# Minibinder design against a Chloroflexota NUDIX protein

The starting design was a helical minibinder of 94 residues, modelled against a NUDIX domain-containing protein from Chloroflexota (possibly one domain of a longer protein). All structures and outcomes here were predicted, not measured.

Target: MIGRIRALALAYIRLHDEVLVMQVPDMPADAGLCCRLIGGGIEFGEPSETALCRELAEELGVTVTQAHYLGTVENIFTHQGRPGHELCQIYTVEIEQIAALRARGDAFEVTEENLTNYTALWRPWDDFTSGRATLYPDNVLRLLPGV

Starting design: SLREIEREVREVERELAGDPRLARKVRKVFEYGMEEVEALEAGFPANPEKIAKFVENVRKLMAGDPELAARLEPLLRRVQAAYREAVRRAAARR

Structure prediction before any mutation:
């Protein structure tokens, strides 16, 4: 909702030197490829780790076997002419079906809980550390362990 | 008002407590559409593609479930009416 702060749980999903991220469309042309960590909203009364596991099961069909909290990032932005304000709880995760997830291909469509869609992308981690692609939320790279 | 619609969406959510995943989908789909109306009322640019997507997604929820459809159709119409009123008000501020 407009003028509200959202609490999110977001996952750093890594396999070898690649990471699974969502494509963020309609960013300024000079920003290059823009991506965000995958996850979703924390419901009232729901622990953030529980929200993360629920979101990944519902959207990606995977089971998180371990989640490790890395920190919180505040994301204040404008996207498609609309202001956004998010507090993002960042986790690294271990996923039981990681090989099956990779087997879906370099890019695939994911349906969110609101029935809209996004493109999930497997990208080399180096795309983000080199600056060839941008990873949101802002400053999240500082929390993420390297490959 | 959007607050009244939101309260009725939450009532539908409670009626669906036996299917929590569906209950959350209903709420999230309506939040998506109501966010567009709210943004337009606050003076942000209209995004008619988001309203069109909202309508499409409510109809997906309604498909094959006449009982749910009966609950959602009036709410869909109310969000669409609120959107049209917000568009008229935005045009009048010119």
């Amino acid at each position: 909702m407009i003028g509200r702060i959202r609490a999110l749980a977001l996952a750093y999903i890594r396999l070898h030197d690649e990471v699974l991220v969502m494509q963020v469309p309609d960013m300024p042309a000079d920003a290059g490829l823009c991506c965000r960590l995958i996850g979703g909203g924390i419901e009232f009364g729901e622990p953030s780790e529980t929200a993360l596991c629920r979101e990944l099961a519902e959207e990606l069909g995977v089971t998180v076997t371990q989640a490790h909290y890395l920190g919180t990032v505040e994301n204040i932005f404008t996207h498609q002419g609309r202001p956004g304000h998010e507090l993002c709880q960042i986790y690294t995760v271990e996923i039981e079906q990681i090989a099956a997830l990779r087997a879906r291909g370099d890019a695939f469509e994911v349906t969110e809980e609101n029935l809209t869609n996004y493109t999930a992308l497997w990208r080399p981690w180096d795309d983000f550390t080199s600056g060839r692609a941008t990873l949101y939320p802002d400053n999240v790279l500082r929390l993420l362990p390297g490959v | 008002s959007l607050r009244e619609i939101e309260r009725e969406v939450r009532e539908v959510e409670r009626e669906l407590a036996g299917d929590p995943r569906l209950a959350r989908k209903v709420r999230k789909v309506f939040e998506y559409g109501m966010e567009e109306v709210e943004a337009l009322e606050a003076g942000f640019p209209a995004n008619p593609e988001k309203i069109a997507k909202f309508v499409e997604n409510v109809r997906k929820l309604m498909a094959g479930d006449p009982e749910l459809a009966a609950r959602l159709e009036p709410l869909l119409r109310r969000v669409q009416a609120a959107y049209r009123e917000a568009v008229r008000r935005a045009a009048a501020r010119r």

Residues belong to the binder unless marked as the target's. Helix 2 lay across the site. At one end, R21 touched target E58, R24 formed salt bridges with target E58 and E113, and R27 and K28 paired with target E43. In the middle, K25, V29 and Y32, with N57 and L61 of helix 3, gathered around target N114, L115 and T116. At the other end, E35, E36, A39 and loop residues F44 and P45 covered the patch formed by target M1, I2, R82 and P83.

Each variant was built from, and compared with, the best design so far, called the parent sequence.

## 1. S1->G, Y32->M, F44->Y

Our model estimated that S1->G, Y32->M and F44->Y boosted binding. Position 1 stayed clear of the target. M32 kept the tyrosine's contact with target N114 but left target T116, while Y44 stayed on target R82 and P83 and left target I2. N57 gained a hydrogen bond to target T116, and K60 settled against target L115. The slimmer methionine may have let helix 3 approach, though no swap was tested alone. This variant became the parent sequence.

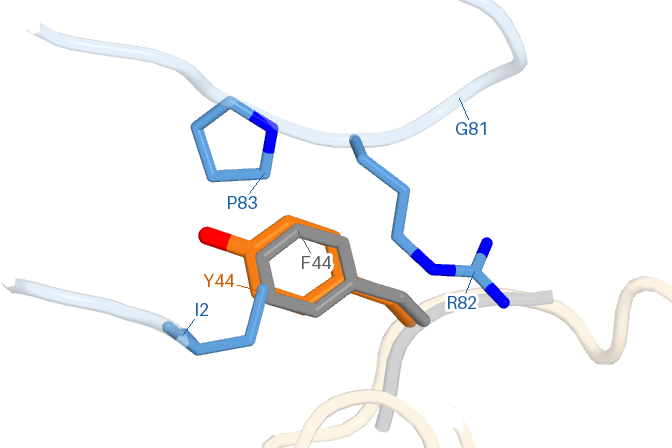
F44->Y beside target I2, G81, R82 and P83, with the old side chain gray, the new one orange and target residues blue. Each close-up shows one of several predicted models, with close polar atoms joined by dashes; the text counts only contacts that most of the models share.

## 2. K28->Q, V29->L, E35->V

For the K28->Q, V29->L, E35->V variant, predicted binding was far worse. Neutral Q28 hydrogen-bonded to target E113 but gave up the salt bridge to target E43. L29 lost target L115, and V35 touched target M1 and I2 without the glutamate's backbone hydrogen bond. The contacts N57 and K60 had gained also vanished, suggesting a disturbed central fit. The parent sequence stayed.

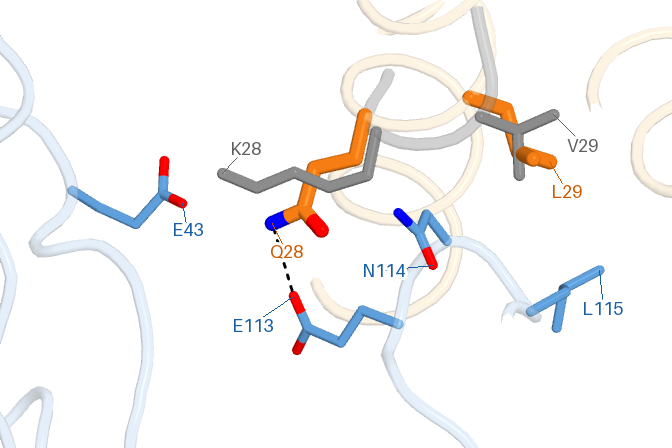
K28->Q and V29->L with target E43, E113, N114 and L115.

## 3. K28->E, N57->K

After K28->E and N57->K, predicted affinity was much lower. E28 faced target E43 with a like charge. On helix 3, K57 bonded to the backbone of target L115 but lost the asparagine's hydrogen bonds to target N114 and T116. An amide can both donate and accept hydrogen bonds, whereas lysine only donates. R24 also lost its salt bridge to target E113. Neither swap was kept.

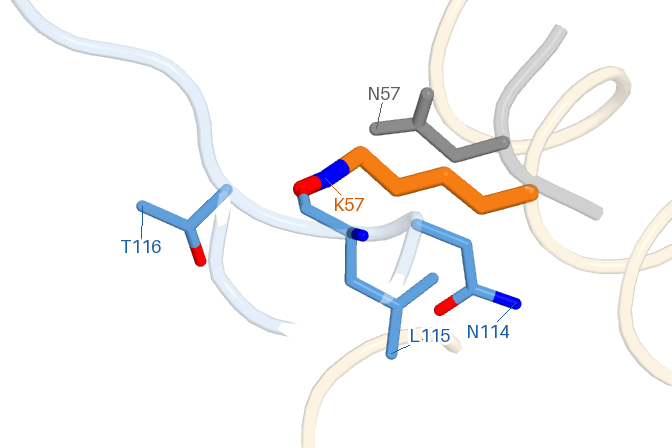
N57->K with target N114, L115 and T116.

## 4. R24->M, E35->K, E38->L

The model indicated that R24->M, E35->K and E38->L greatly weakened the interface. It could not place this variant reliably, so the new contacts were unknown. In the parent sequence, R24 had paired with target E58 and E113, which methionine cannot do, while E35 and E38 had rested on target M1. Altering both ends of helix 2 may have left too little to anchor it. The swaps were dropped.

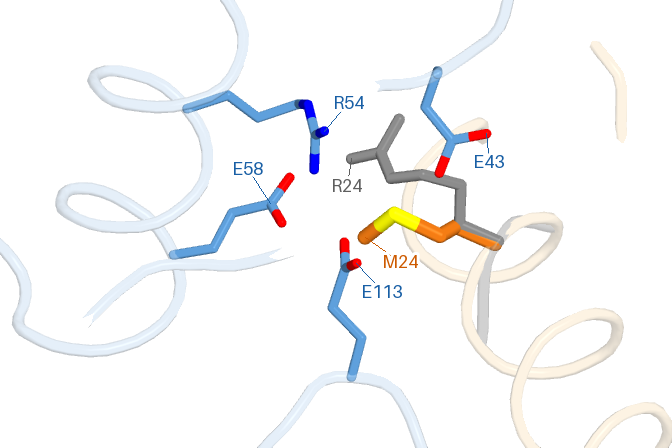
R24->M, laid onto the parent sequence's pose, with target E43, R54, E58 and E113.

## 5. V29->M, E36->Q, N57->F

Incorporating V29->M, E36->Q and N57->F was predicted to reduce affinity sharply. M29 kept the valine's contacts, but Q36 reduced the salt bridge with target R82 to a hydrogen bond. F57 still lay against target L115, yet its ring could not supply the hydrogen bonds to target N114 and T116. These polar losses may have contributed, and the variant was set aside.

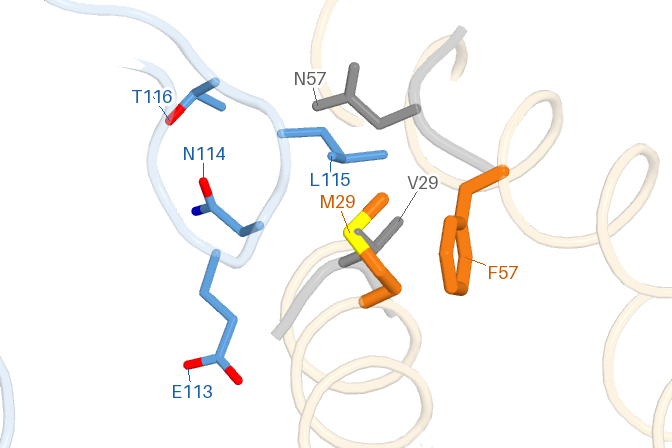
V29->M and N57->F with target E113, N114, L115 and T116.

## 6. K28->E, E35->H, Y44->D

Our model estimated that K28->E, E35->H and Y44->D severely diminished binding. No dependable binding geometry emerged. The swaps reversed the charge that had paired with target E43, replaced the glutamate bonded to target M1, and removed the ring covering target R82 and P83. Any of these could have mattered, and none was carried forward.

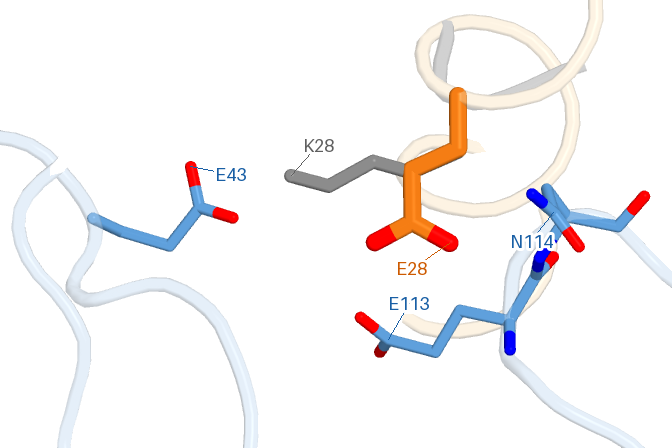
K28->E, laid onto the parent sequence's pose, with target E43, E113 and N114.

## 7. A39->P, Y44->G

For the A39->P, Y44->G variant, the modelled interface bound less well. P39 kept target R82 but lost target I2, and proline tends to distort a helix. G44 had no side chain to cover target R82 and P83. Reduced packing on this patch was a plausible cause. The parent sequence was retained.

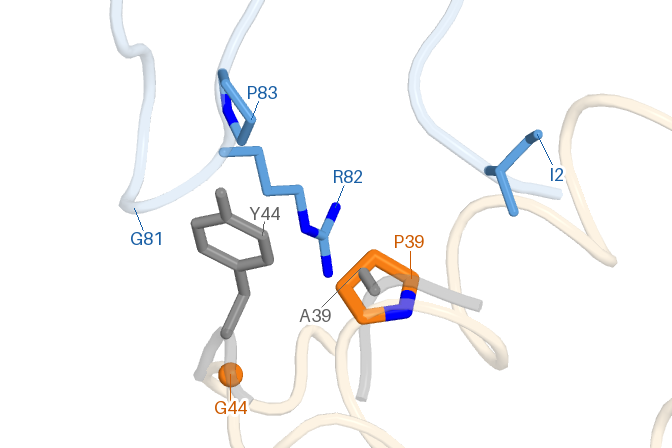
A39->P and Y44->G with target I2, G81, R82 and P83.

## 8. K25->R, L61->Y

After K25->R and L61->Y, computed affinity was far lower. Both positions still touched target L115, and R25 also reached target E113. However, N57 lost its hydrogen bond to target T116, and K60 left target L115. The larger side chains may have crowded that leucine and shifted helix 3. Both were discarded.

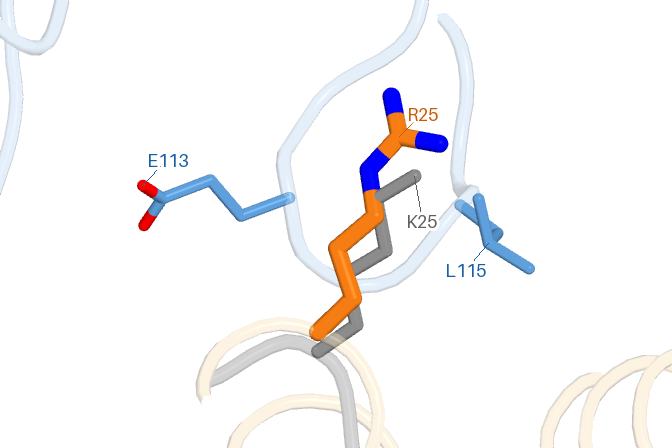
K25->R with target E113 and L115.

## 9. K25->R, K28->L

The model suggested that K25->R and K28->L left the interface about as strong as before. R25 stayed on target L115 and hydrogen-bonded to the backbone of target E113. L28 gave up the salt bridge to target E43 but still packed against target E113 and N114, so that bridge looked dispensable here. The tolerance of R25 also pointed toward Y61 as the problem in variant 8. The parent sequence did not change.

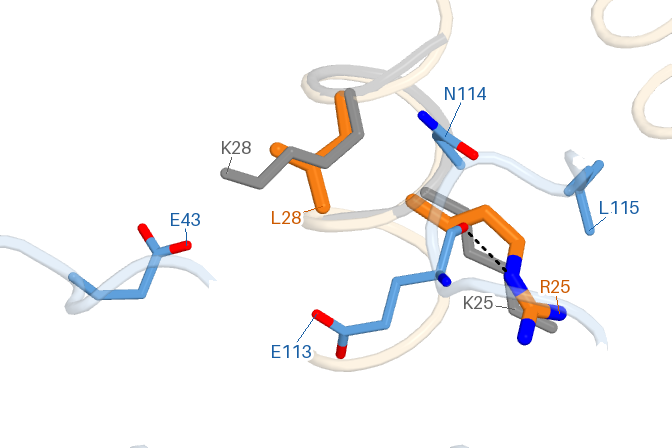
K28->L and K25->R with target E43, E113, N114 and L115.

## 10. K25->Q, K53->Q

Incorporating K25->Q and K53->Q was predicted to boost affinity. Q25 kept target L115 and added packing against target E113. On helix 3, K53 had only grazed target T116, whereas Q53 rested against it. Shorter, neutral side chains may have fitted this loop and strand more closely, although their separate effects were unresolved. This became the parent sequence, in which K28 no longer bridged to target E43.

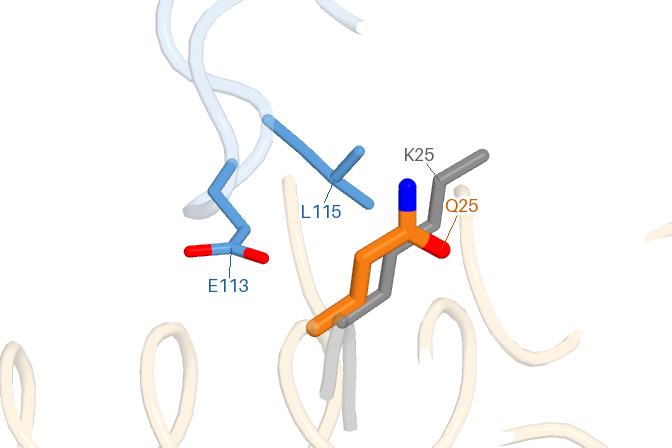
K25->Q with target E113 and L115.

## 11. N47->D, M62->Q

Our model estimated that N47->D and M62->Q did not appreciably change binding. Loop residue 47 only brushed target Q80 and R82 in either form, so the new charge found no firm partner. Position 62 on helix 3 remained out of contact. Y44 gained packing on target I2 and R82 without evident benefit, and the swaps were not adopted.

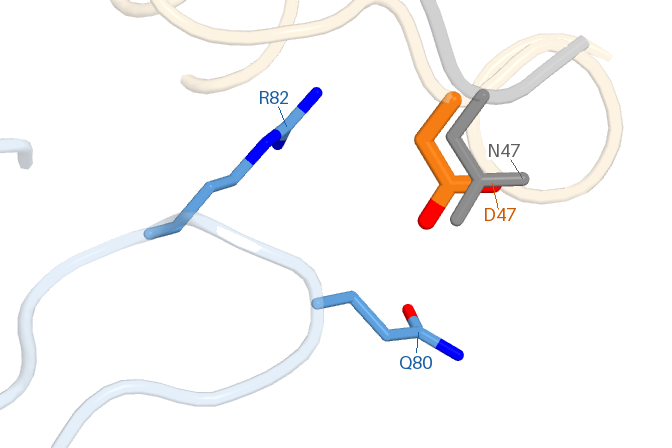
N47->D with target Q80 and R82.

## 12. R24->Y, K28->H, P45->H

For the R24->Y, K28->H, P45->H variant, predicted binding was much worse. Y24 hydrogen-bonded to target E43 and R54 and removed the like charge near the latter, but forfeited the salt bridges to target E58 and E113. H28 added a hydrogen bond to target E43, and H45 preserved the backbone bond to target R82. The new bonds probably could not replace the arginine's charge pairing. The parent sequence stood.

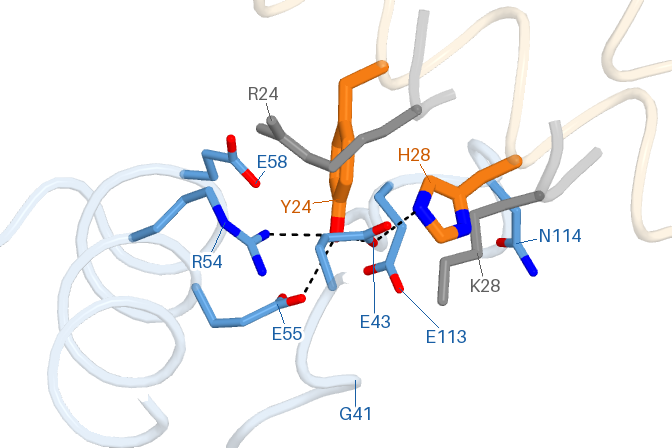
R24->Y and K28->H with target G41, E43, R54, E55, E58, E113 and N114.

## 13. Q25->M, V29->H, A39->W

After Q25->M, V29->H and A39->W, modelled affinity fell steeply. W39 reached target P83 as well as the alanine's partners, but M25 and H29 both lost target L115. K28 and M32 left target N114, and N57 lost its bond to target T116. Extra contact at the edge apparently did not offset a looser center, and the variant was dropped.

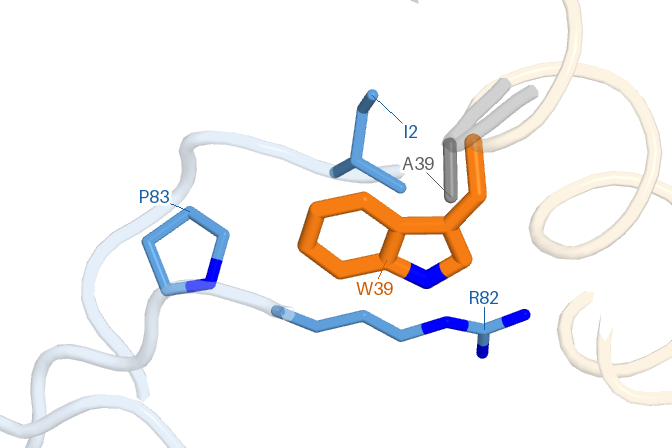
A39->W with target I2, R82 and P83.

## 14. Q25->R, M32->H

The model indicated that Q25->R and M32->H markedly weakened the interface. R25 kept target L115 but lost target E113, while H32 still touched target N114. K50 gained a bond to target Q80, but N57 lost its bond to target T116 and K60 detached from target L115. Since arginine had been tolerated in variant 9, the rigid, polar histidine was a suspect, though the parent sequence differed. Neither swap was kept.

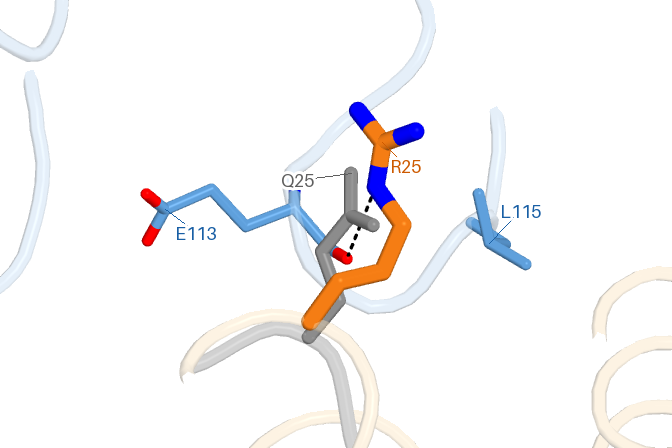
Q25->R with target E113 and L115.

## 15. R21->K, K28->R, L61->W

Incorporating R21->K, K28->R and L61->W was predicted to reduce affinity greatly. K21 lost the hydrogen bond to the backbone of target E58. R28 formed salt bridges with target E43 and E113 but approached positively charged target R6. W61 stayed on target L115, while N57 and K60 lost their bonds to target T116 and L115, respectively. As in variant 8, a large ring at 61 may have displaced helix 3. The parent sequence remained.

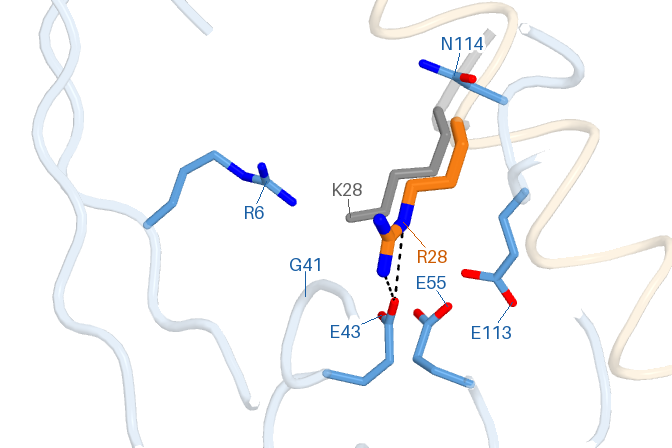
K28->R with target R6, G41, E43, E55, E113 and N114.

## 16. R21->S, E31->P, E38->Y

Our model estimated that R21->S, E31->P and E38->Y diminished binding. None of the new residues held a lasting target contact. Serine was probably too short to reach target E58, and Y38 gave up the glutamate's packing on target M1 and I2 and its bond to the latter's backbone. E31 had only skimmed target M1, but proline may have strained helix 2. The swaps were discarded.

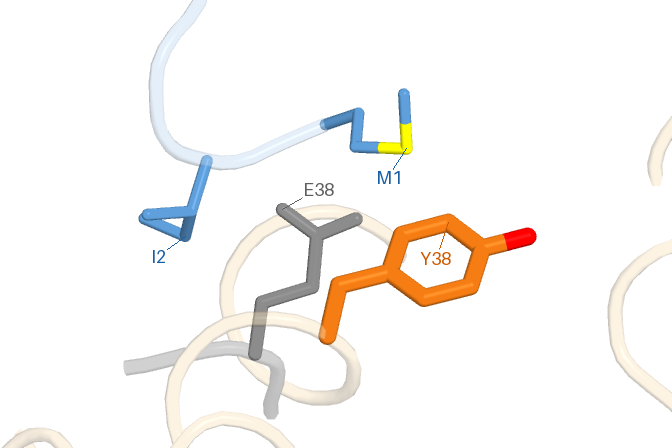
E38->Y with target M1 and I2.

## 17. K28->E, A39->E

For the K28->E, A39->E variant, the computed interface bound less tightly. E39 gained a salt bridge to target R82, though K50 now sat near that same positive charge and E38 lost target I2. E28 kept the lysine's packing but lay close to acidic target E43. Repulsion may have outweighed the new bridge, and the parent sequence was kept.

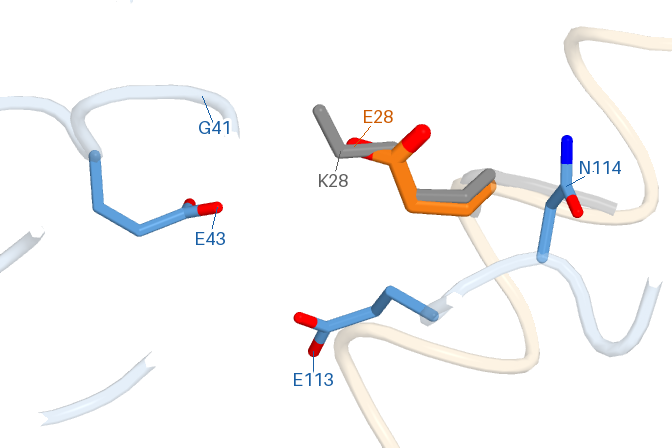
K28->E with target G41, E43, E113 and N114.

## 18. Q25->L, K28->E, K60->R

After Q25->L, K28->E and K60->R, predicted affinity was far lower. L25 kept the glutamine's contacts, while E28 sat near the like charges of target E43 and E113. R60 retained the backbone bond to target L115 but no longer packed against it, and Q53 left target T116. Repulsion and looser helix 3 packing probably both contributed. This variant was not adopted.

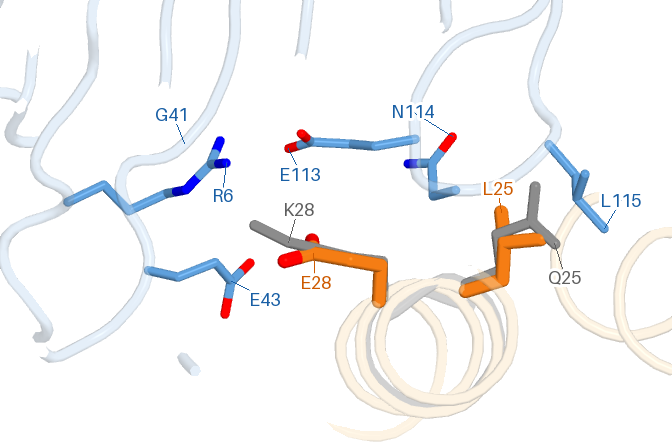
K28->E and Q25->L with target R6, G41, E43, E113, N114 and L115.

## What the predictions favored

Variant 10 was the best overall, carrying S1->G, K25->Q, Y32->M, F44->Y and K53->Q. It was predicted to bind far better than the starting design, with a confidently modelled interface.

Final design: GLREIEREVREVERELAGDPRLARQVRKVFEMGMEEVEALEAGYPANPEKIAQFVENVRKLMAGDPELAARLEPLLRRVQAAYREAVRRAAARR

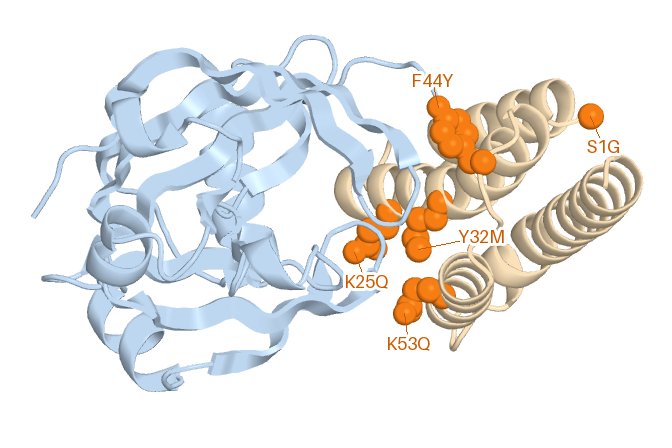
The final complex, with the target pale blue, the binder pale orange and side chains that differ from the start as orange spheres.

The predictions favored a close fit around target E113 to T116, with moderately sized side chains at Q25, V29, M32, Q53 and L61, and K60 against target L115. Position 57 appeared to need an amide, as every variant that lost its hydrogen bond to target T116 fared far worse.

Near target E43, E58 and E113, the predictions favored arginines at 21 and 24, with R27 retained throughout. Position 28 accepted lysine or, alongside R25, leucine. Around target M1, I2, R82 and P83, they favored keeping glutamates at 35, 36 and 38, a small A39, an aromatic ring at 44 and the backbone bond from 45.

Because swaps came in groups, these preferences remained inferences. The predictions argued against glutamate at 28, large rings at 61, proline within helix 2, and gaining edge contacts at the expense of the fit around target L115.